# Pairing a minibinder with the edge of a DUF4377 domain

An arginine stands at one end of an exposed strand in the DUF4377 domain-containing protein of Sphingobacteriales bacterium UPWRP_1, beside a run of aromatic residues. This protein is the target for a 75-residue minibinder. All structures and binding effects here come from model predictions, and experiments might show something different.

Target sequence: MLLWGCNIKSIVNIEGVETVNIACFVTENGELVINDAQSYQLLFSDTANCQNYTPPVIDFNEKTLLAKRTEVNGCYAFYTRSVNADTDDKIYIYEIIIQVGTAGCDTAKQIVNYNWVTVPKVPDKYDVVFKVTYK

Starting binder: VPLINVDGEWLTLEEFLEYLRERESRGALERIRPSFANGQLTVSFPGNREFSAPLSSDQTPIVERALEEIERQLA

This is the structural model for those sequences.
Amino acid sequence: MLLWGCNIKSIVNIEGVETVNIACFVTENGELVINDAQSYQLLFSDTANCQNYTPPVIDFNEKTLLAKRTEVNGCYAFYTRSVNADTDDKIYIYEIIIQVGTAGCDTAKQIVNYNWVTVPKVPDKYDVVFKVTYK
Amino acid sequence: VPLINVDGEWLTLEEFLEYLRERESRGALERIRPSFANGQLTVSFPGNREFSAPLSSDQTPIVERALEEIERQLA
């Protein structure tokens, strides 16, 4: 007899995930977890593309900034974003679901998105894992 | 040529901009926030959903002007 409910439920949806409009393409092609204002400011000072850009103000006492650079080729793309915590493994899972459309334009083009979100401050013992799903 | 799908209907650029203006007059822009950067039109929807599409060079000035007008009208 398996105790179905005893060892399975460790996944918690994180509320307060908010998309942030950051209109500058930074140079790094990767995954970012930014927990302080100094790292945030440095991120924009390391690229020529951001020299005249003033990023939005973020309160890093209360929030963590996450980003995952994604590239697709198509006519348009839809993004659905969520963050869940696995309390057993001590991880936050930032999931990005991407649906790419290939109709509605003459020529498919590269579509780049950094998927910037703020979440309530990630606890020190937790790591952040990024998961991208293409549909 | 349609540019964006909204609630199951494909809209041209002009139809999409008119849709945004109609939504603004009824407070809809609190839920739908368009922006343009790096040759891409981005529209954010409730529920952490986002639409992105690249624009052609002839569409870019039209979209930039329309978004500037919308931004000027917002408090």
């Amino acid at each position: 007899m398996l105790l179905w409910g005893c060892n399975i439920k460790s996944i918690v949806n994180i509320e307060g995930v908010e998309t942030v409009n950051i209109a500058c393409f930074v140079t790094e092609n990767g995954e970012l977890v930014i927990n302080d204002a100094q790292s945030y400011q440095l991120l924009f000072s390391d690229t020529a593309n951001c020299q005249n850009y003033t990023p939005p103000v973020i309160d890093f006492n209360e929030k963590t900034l996450l980003a995952k650079r994604t590239e697709v080729n198509g006519c348009y793309a839809f993004y659905t974003r969520s963050v869940n915590a696995d309390t057993d493994d001590k991880i936050y899972i930032y999931e990005i679901i991407i649906q790419v459309g290939t109709a509605g334009c003459d020529t498919a083009k590269q579509i780049v998105n950094y998927n910037w979100v703020t979440v309530p401050k990630v606890p020190d013992k937790y790591d952040v894992v990024f998961k991208v799903t293409y549909k | 040529v349609p540019l964006i799908n909204v609630d199951g209907e494909w809209l041209t650029l002009e139809e999409f901009l008119e849709y945004l203006r109609e939504r603004e007059s009824r407070g809809a822009l609190e839920r739908i926030r368009p922006s343009f950067a790096n040759g891409q039109l981005t529209v954010s929807f409730p529920g952490n959903r986002e639409f992105s599409a690249p624009l052609s060079s002839d569409q870019t000035p039209i979209v930039e002007r329309a978004l500037e007008e919308i931004e000027r009208q917002l408090a």

Substitutions always refer to the binder, and each candidate is compared with the current lead, initially the starting design.

## The paired strands and their surroundings

The first candidate combines A37L, E50K and F51D. Binder Ala37 touches target Ala23. On binder strand 5, Glu50 pairs with the backbone of target Tyr79 and forms a salt bridge with Arg81, while Phe51 rests against target Tyr76 and Phe78. Predicted binding is far weaker, and no reliable pose emerges. Lysine may repel Arg81 and aspartate may suit the aromatic patch poorly, but the effects cannot be separated.

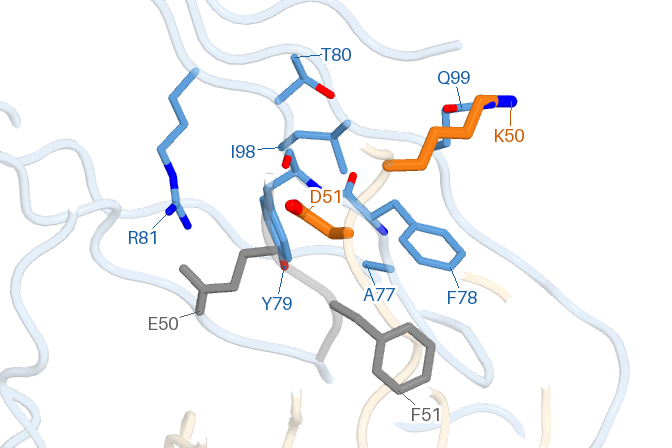
E50K and F51D near target Phe78, Tyr79 and Arg81, with the variant laid onto the earlier pose (old side chains gray, new ones orange, target residues blue). These views use one predicted model apiece and draw its polar contacts as dashes; the text goes by what most predictions agree on, which may be fewer bonds.

Next come R23A, A37R and T60S. Of the original residues, only Ala37 contacts the target, at Ala23. The combination is predicted to impair binding, and its placement is uncertain. Arginine might crowd that spot, though either helix substitution could contribute.

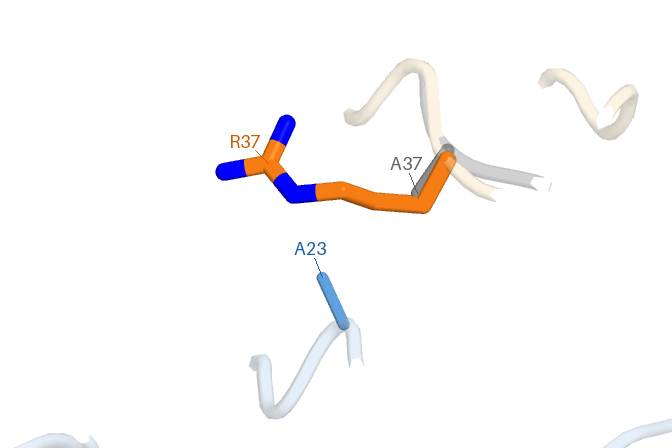
A37R beside target Ala23.

S52V and P61R follow. Ser52 pairs with the backbone of target Ala77, whereas Pro61, in helix 2, has no lasting contact. This candidate is predicted to bind more tightly and becomes the current lead. Val52 keeps the pairing and reaches target Tyr79 and Ile111; binder Trp10 gains contact with target Phe78, while Glu50 stops leaning on Tyr79. Valine favors strands and covers hydrophobic surface, a plausible explanation, although Arg61 may also help.

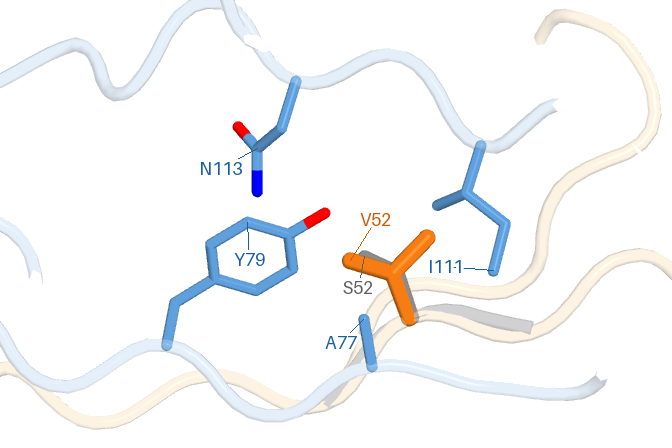
S52V with target Ala77, Tyr79, Ile111 and Asn113.

Another candidate carries V1I, Q40E and E50Q. Val1 grazes target Gly104, Gln40 touches target Ile111 and hydrogen-bonds to the Val112 backbone, and Glu50 holds its salt bridge. Predicted binding is essentially unchanged. Glu40 loses its hydrogen bond, while Gln50 hydrogen-bonds to target Arg81 and Asn113, suggesting that a neutral polar group can substitute for the charge.

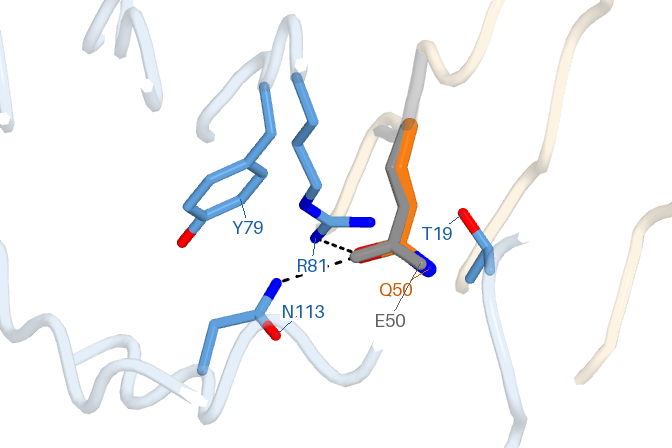
E50Q among target Thr19, Tyr79, Arg81 and Asn113.

## The helices behind the interface

S25R and R65E alter one residue in each helix, neither in steady contact with the target. Predicted binding stays about the same. The replacements make no contact either, which probably explains the tolerance.

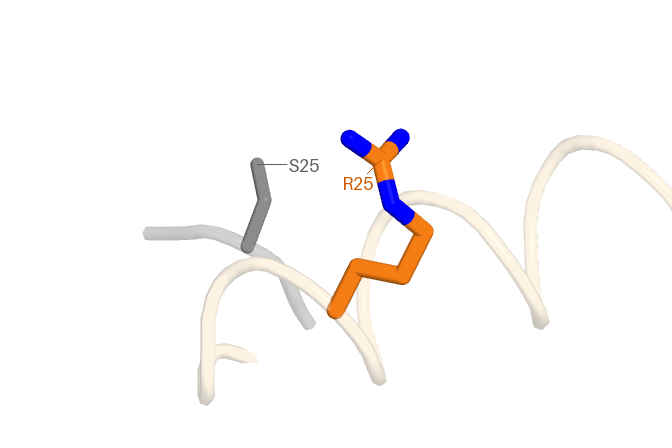
S25R, with no target residue close enough to draw.

V63M changes another helix 2 residue that lies clear of the target. It is predicted to impair binding. Methionine also stays clear, so contacts do not explain the result; it might disturb the binder's own packing.

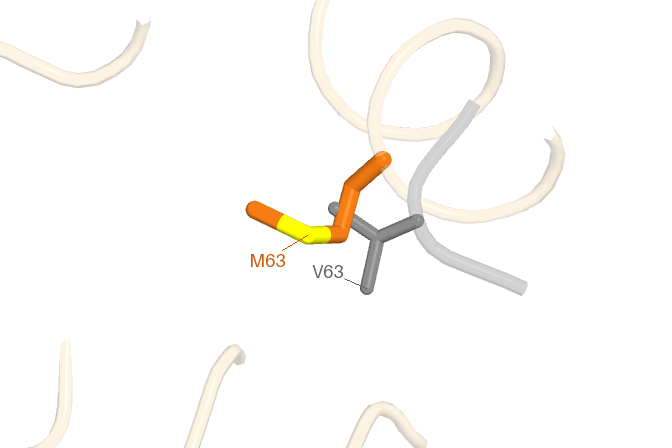
V63M, with no target residue in range.

## Strand 3 and the arginine end of the site

A37V enlarges a strand 3 residue that now only brushes target Ala23. Predicted binding is much as before, although Val37 settles against target Ala23 and Phe25, and binder Ser35 gains a hydrogen bond to target Asn21. Added contact need not bring a benefit.

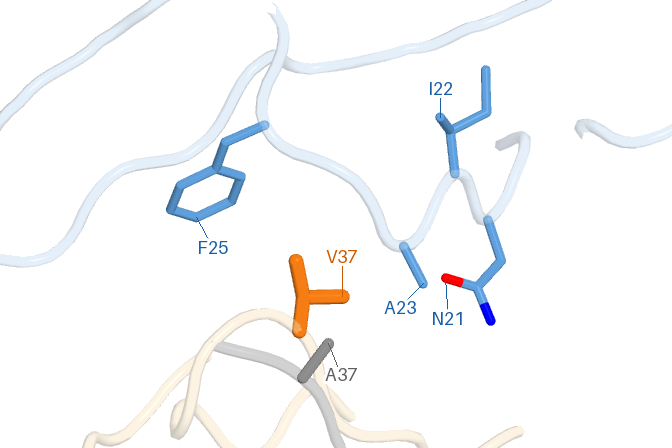
A37V near target Asn21, Ala23 and Phe25.

The next candidate joins L17I, E24A and E50D. Leu17 and Glu24, in helix 1, are away from the target; Glu50 engages target Tyr79, Arg81 and Asn113. Predicted binding is stronger, making this the current lead. Asp50 keeps the backbone pairing and salt bridge, gives up the Asn113 hydrogen bond and nestles against Tyr79, while binder Arg49 picks up target Thr80. The shorter acid may fit more neatly, but the helix substitutions could share the credit.

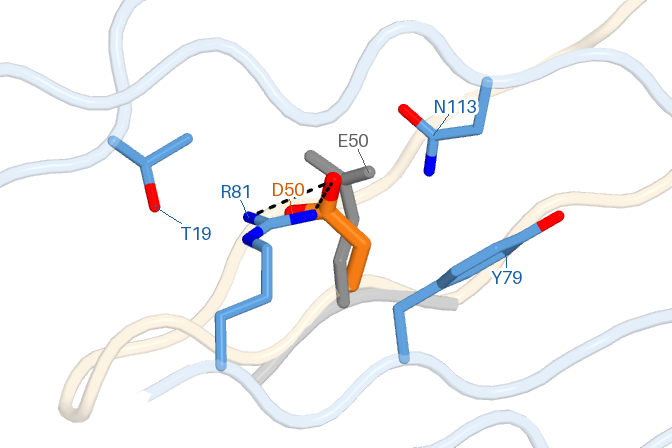
E50D with target Thr19, Tyr79, Arg81 and Asn113.

W10V, N48I and R49Y arrive together. Trp10, on strand 2, covers target Tyr76 and Phe78, and Arg49 touches target Thr80. Asn48 hydrogen-bonds to target Thr19 and the backbones of Val17 and Arg81. The candidate is predicted to bind far more weakly. Val10 loses the aromatic patch, Tyr49 meets Phe78, and Ile48 stays close to the target's loop without those hydrogen bonds. Losses at positions 10 and 48 could both matter.

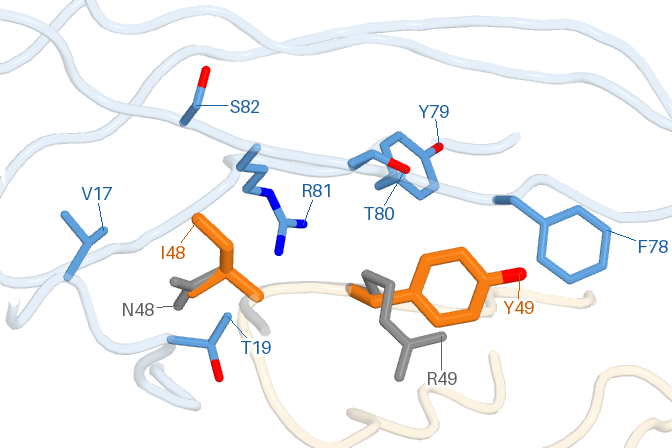
N48I and R49Y near target Val17, Thr19, Phe78, Thr80 and Arg81.

Among L29T, R33F and Q73I, only the strand 3 substitution replaces a residue touching the target: Arg33 skims Thr19. The set is predicted to improve binding and is carried forward. None of the new residues makes steady contact, so the interface offers no clear explanation.

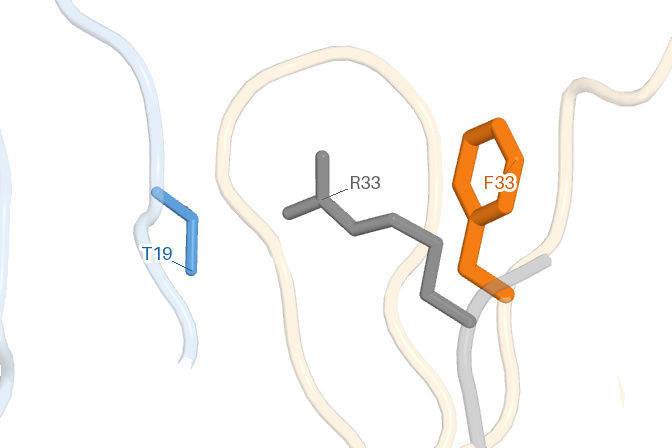
R33F near target Thr19.

N5T is then paired with N48I. Asn5, on strand 1, touches target Phe78, and Asn48 hydrogen-bonds to the target's Val17–Thr19 loop. Predicted binding is much weaker. Thr5 still touches Phe78, but Ile48 loses the loop hydrogen bonds, and binder Trp10 slips off Phe78. The missing amide is the likelier cause, since isoleucine's side chain cannot hydrogen-bond, though N48I is not isolated.

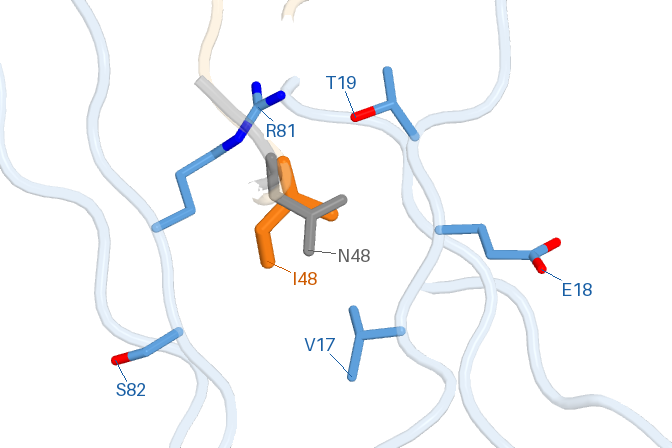
N48I beside target Val17, Glu18, Thr19 and Arg81.

## The rim of the interface

L55V shortens a loop residue that lightly touches target Lys109. It is predicted to improve binding and joins the current lead. Val55 has no steady target contact, and Asp50 loses some packing against Arg81 while keeping the salt bridge. These contacts do not account for the gain.

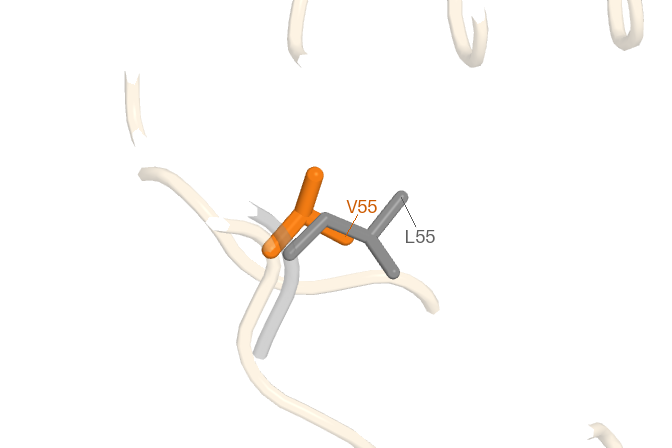
L55V, with no target residue near enough to show.

A37V returns, with Ala37 now out of steady contact. Predicted binding again holds level, even though Val37 meets target Ala23, Cys24 and Phe25. This patch appears to accept valine without rewarding it.

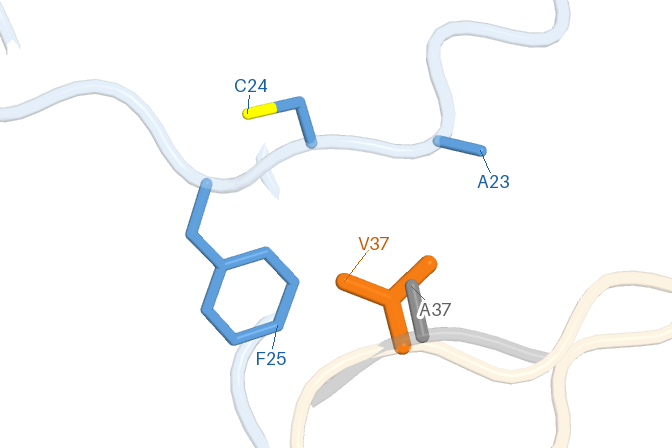
A37V beside target Ala23, Cys24 and Phe25.

F36L, V55L and A75Q each replace a residue with no lasting target contact. There is no appreciable change in predicted binding. Leu36 grazes target Ala23, and Leu55 again brushes target Lys109. Restoring leucine carries no evident cost in this company, so valine's advantage may depend on context.

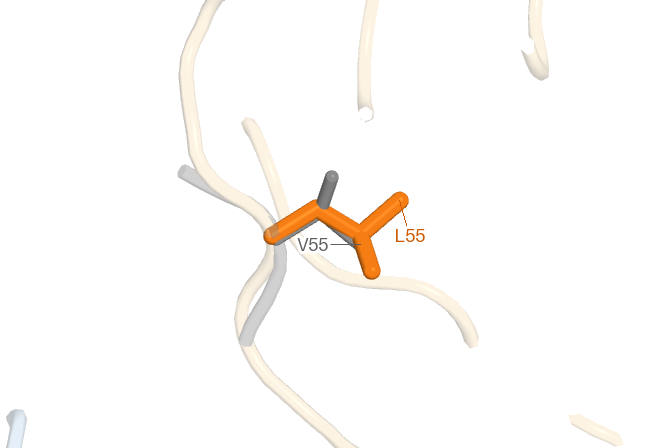
V55L, with no target residue within drawing distance.

## The polar loop and the aromatic patch

Another candidate combines S35L, N48Y and V52S. Ser35 lightly touches target Asn21, Asn48 bonds to the target's loop, and Val52 lies against target Tyr79 and Ile111. The set is predicted to impair binding severely, leaving no trustworthy pose. Tyrosine probably cannot reproduce asparagine's compact hydrogen bonding, and serine offers less hydrophobic surface, but individual contributions are unknown.

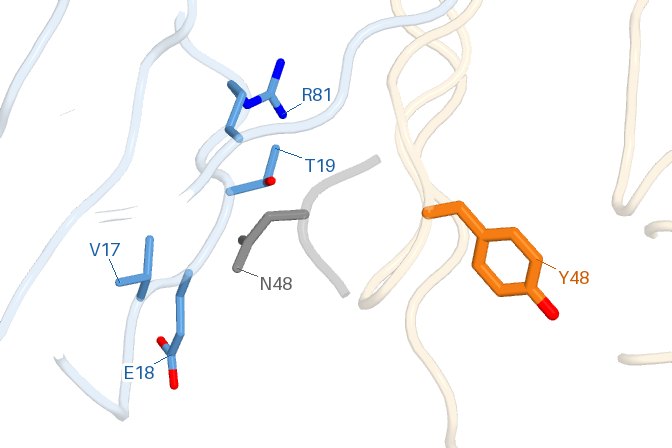
N48Y near target Val17, Glu18, Thr19 and Arg81, with the variant laid onto the earlier pose.

W10M alone replaces the tryptophan lying against target Tyr76 and Phe78. Predicted binding is far weaker. Met10 makes no steady contact, and binder Asn5 also loses Phe78. Like valine, methionine is hydrophobic but lacks the broad, flat ring that this patch seems to need.

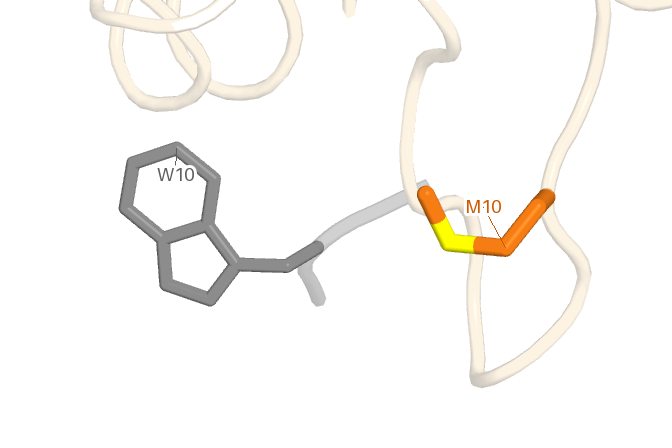
W10M, with the old binder laid onto the new pose and no target residue close enough to draw.

## What the target favors

The best design carries L17I, E24A, L29T, R33F, E50D, S52V, L55V, P61R and Q73I. It is predicted to bind far more tightly than the starting design, with a confidently modelled interface.

Final binder: VPLINVDGEWLTLEEFIEYLRERASRGATERIFPSFANGQLTVSFPGNRDFVAPVSSDQTRIVERALEEIERILA

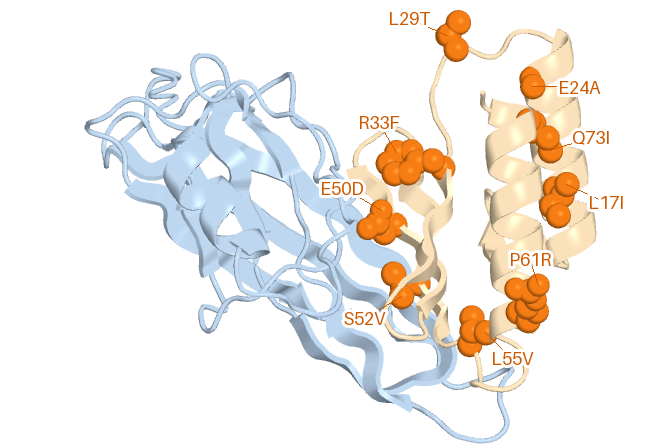
The final complex, with the target pale blue, the binder pale orange and side chains that differ from the start as orange spheres.

The predictions favor a binder strand paired with the backbones of target Ala77, Tyr79 and Arg81. Along it, they favor asparagine at binder position 48 for hydrogen bonds to the Val17–Thr19 loop, aspartate at 50 facing Arg81 (glutamate and glutamine also appear workable), and valine at 52 against Tyr79 and Ile111. Target Tyr76 and Phe78 call for aromatic partners, most clearly binder Trp10 and probably Phe51. Binder Asn5, Gln40, Ala53 and Pro54 complete the interface, though their individual importance is unestablished.

The predictions argue against replacing Trp10 with valine or methionine, and against methionine at 63. On evidence from combined substitutions only, they also discourage isoleucine or tyrosine at 48, lysine at 50, aspartate at 51, and leucine or arginine at 37.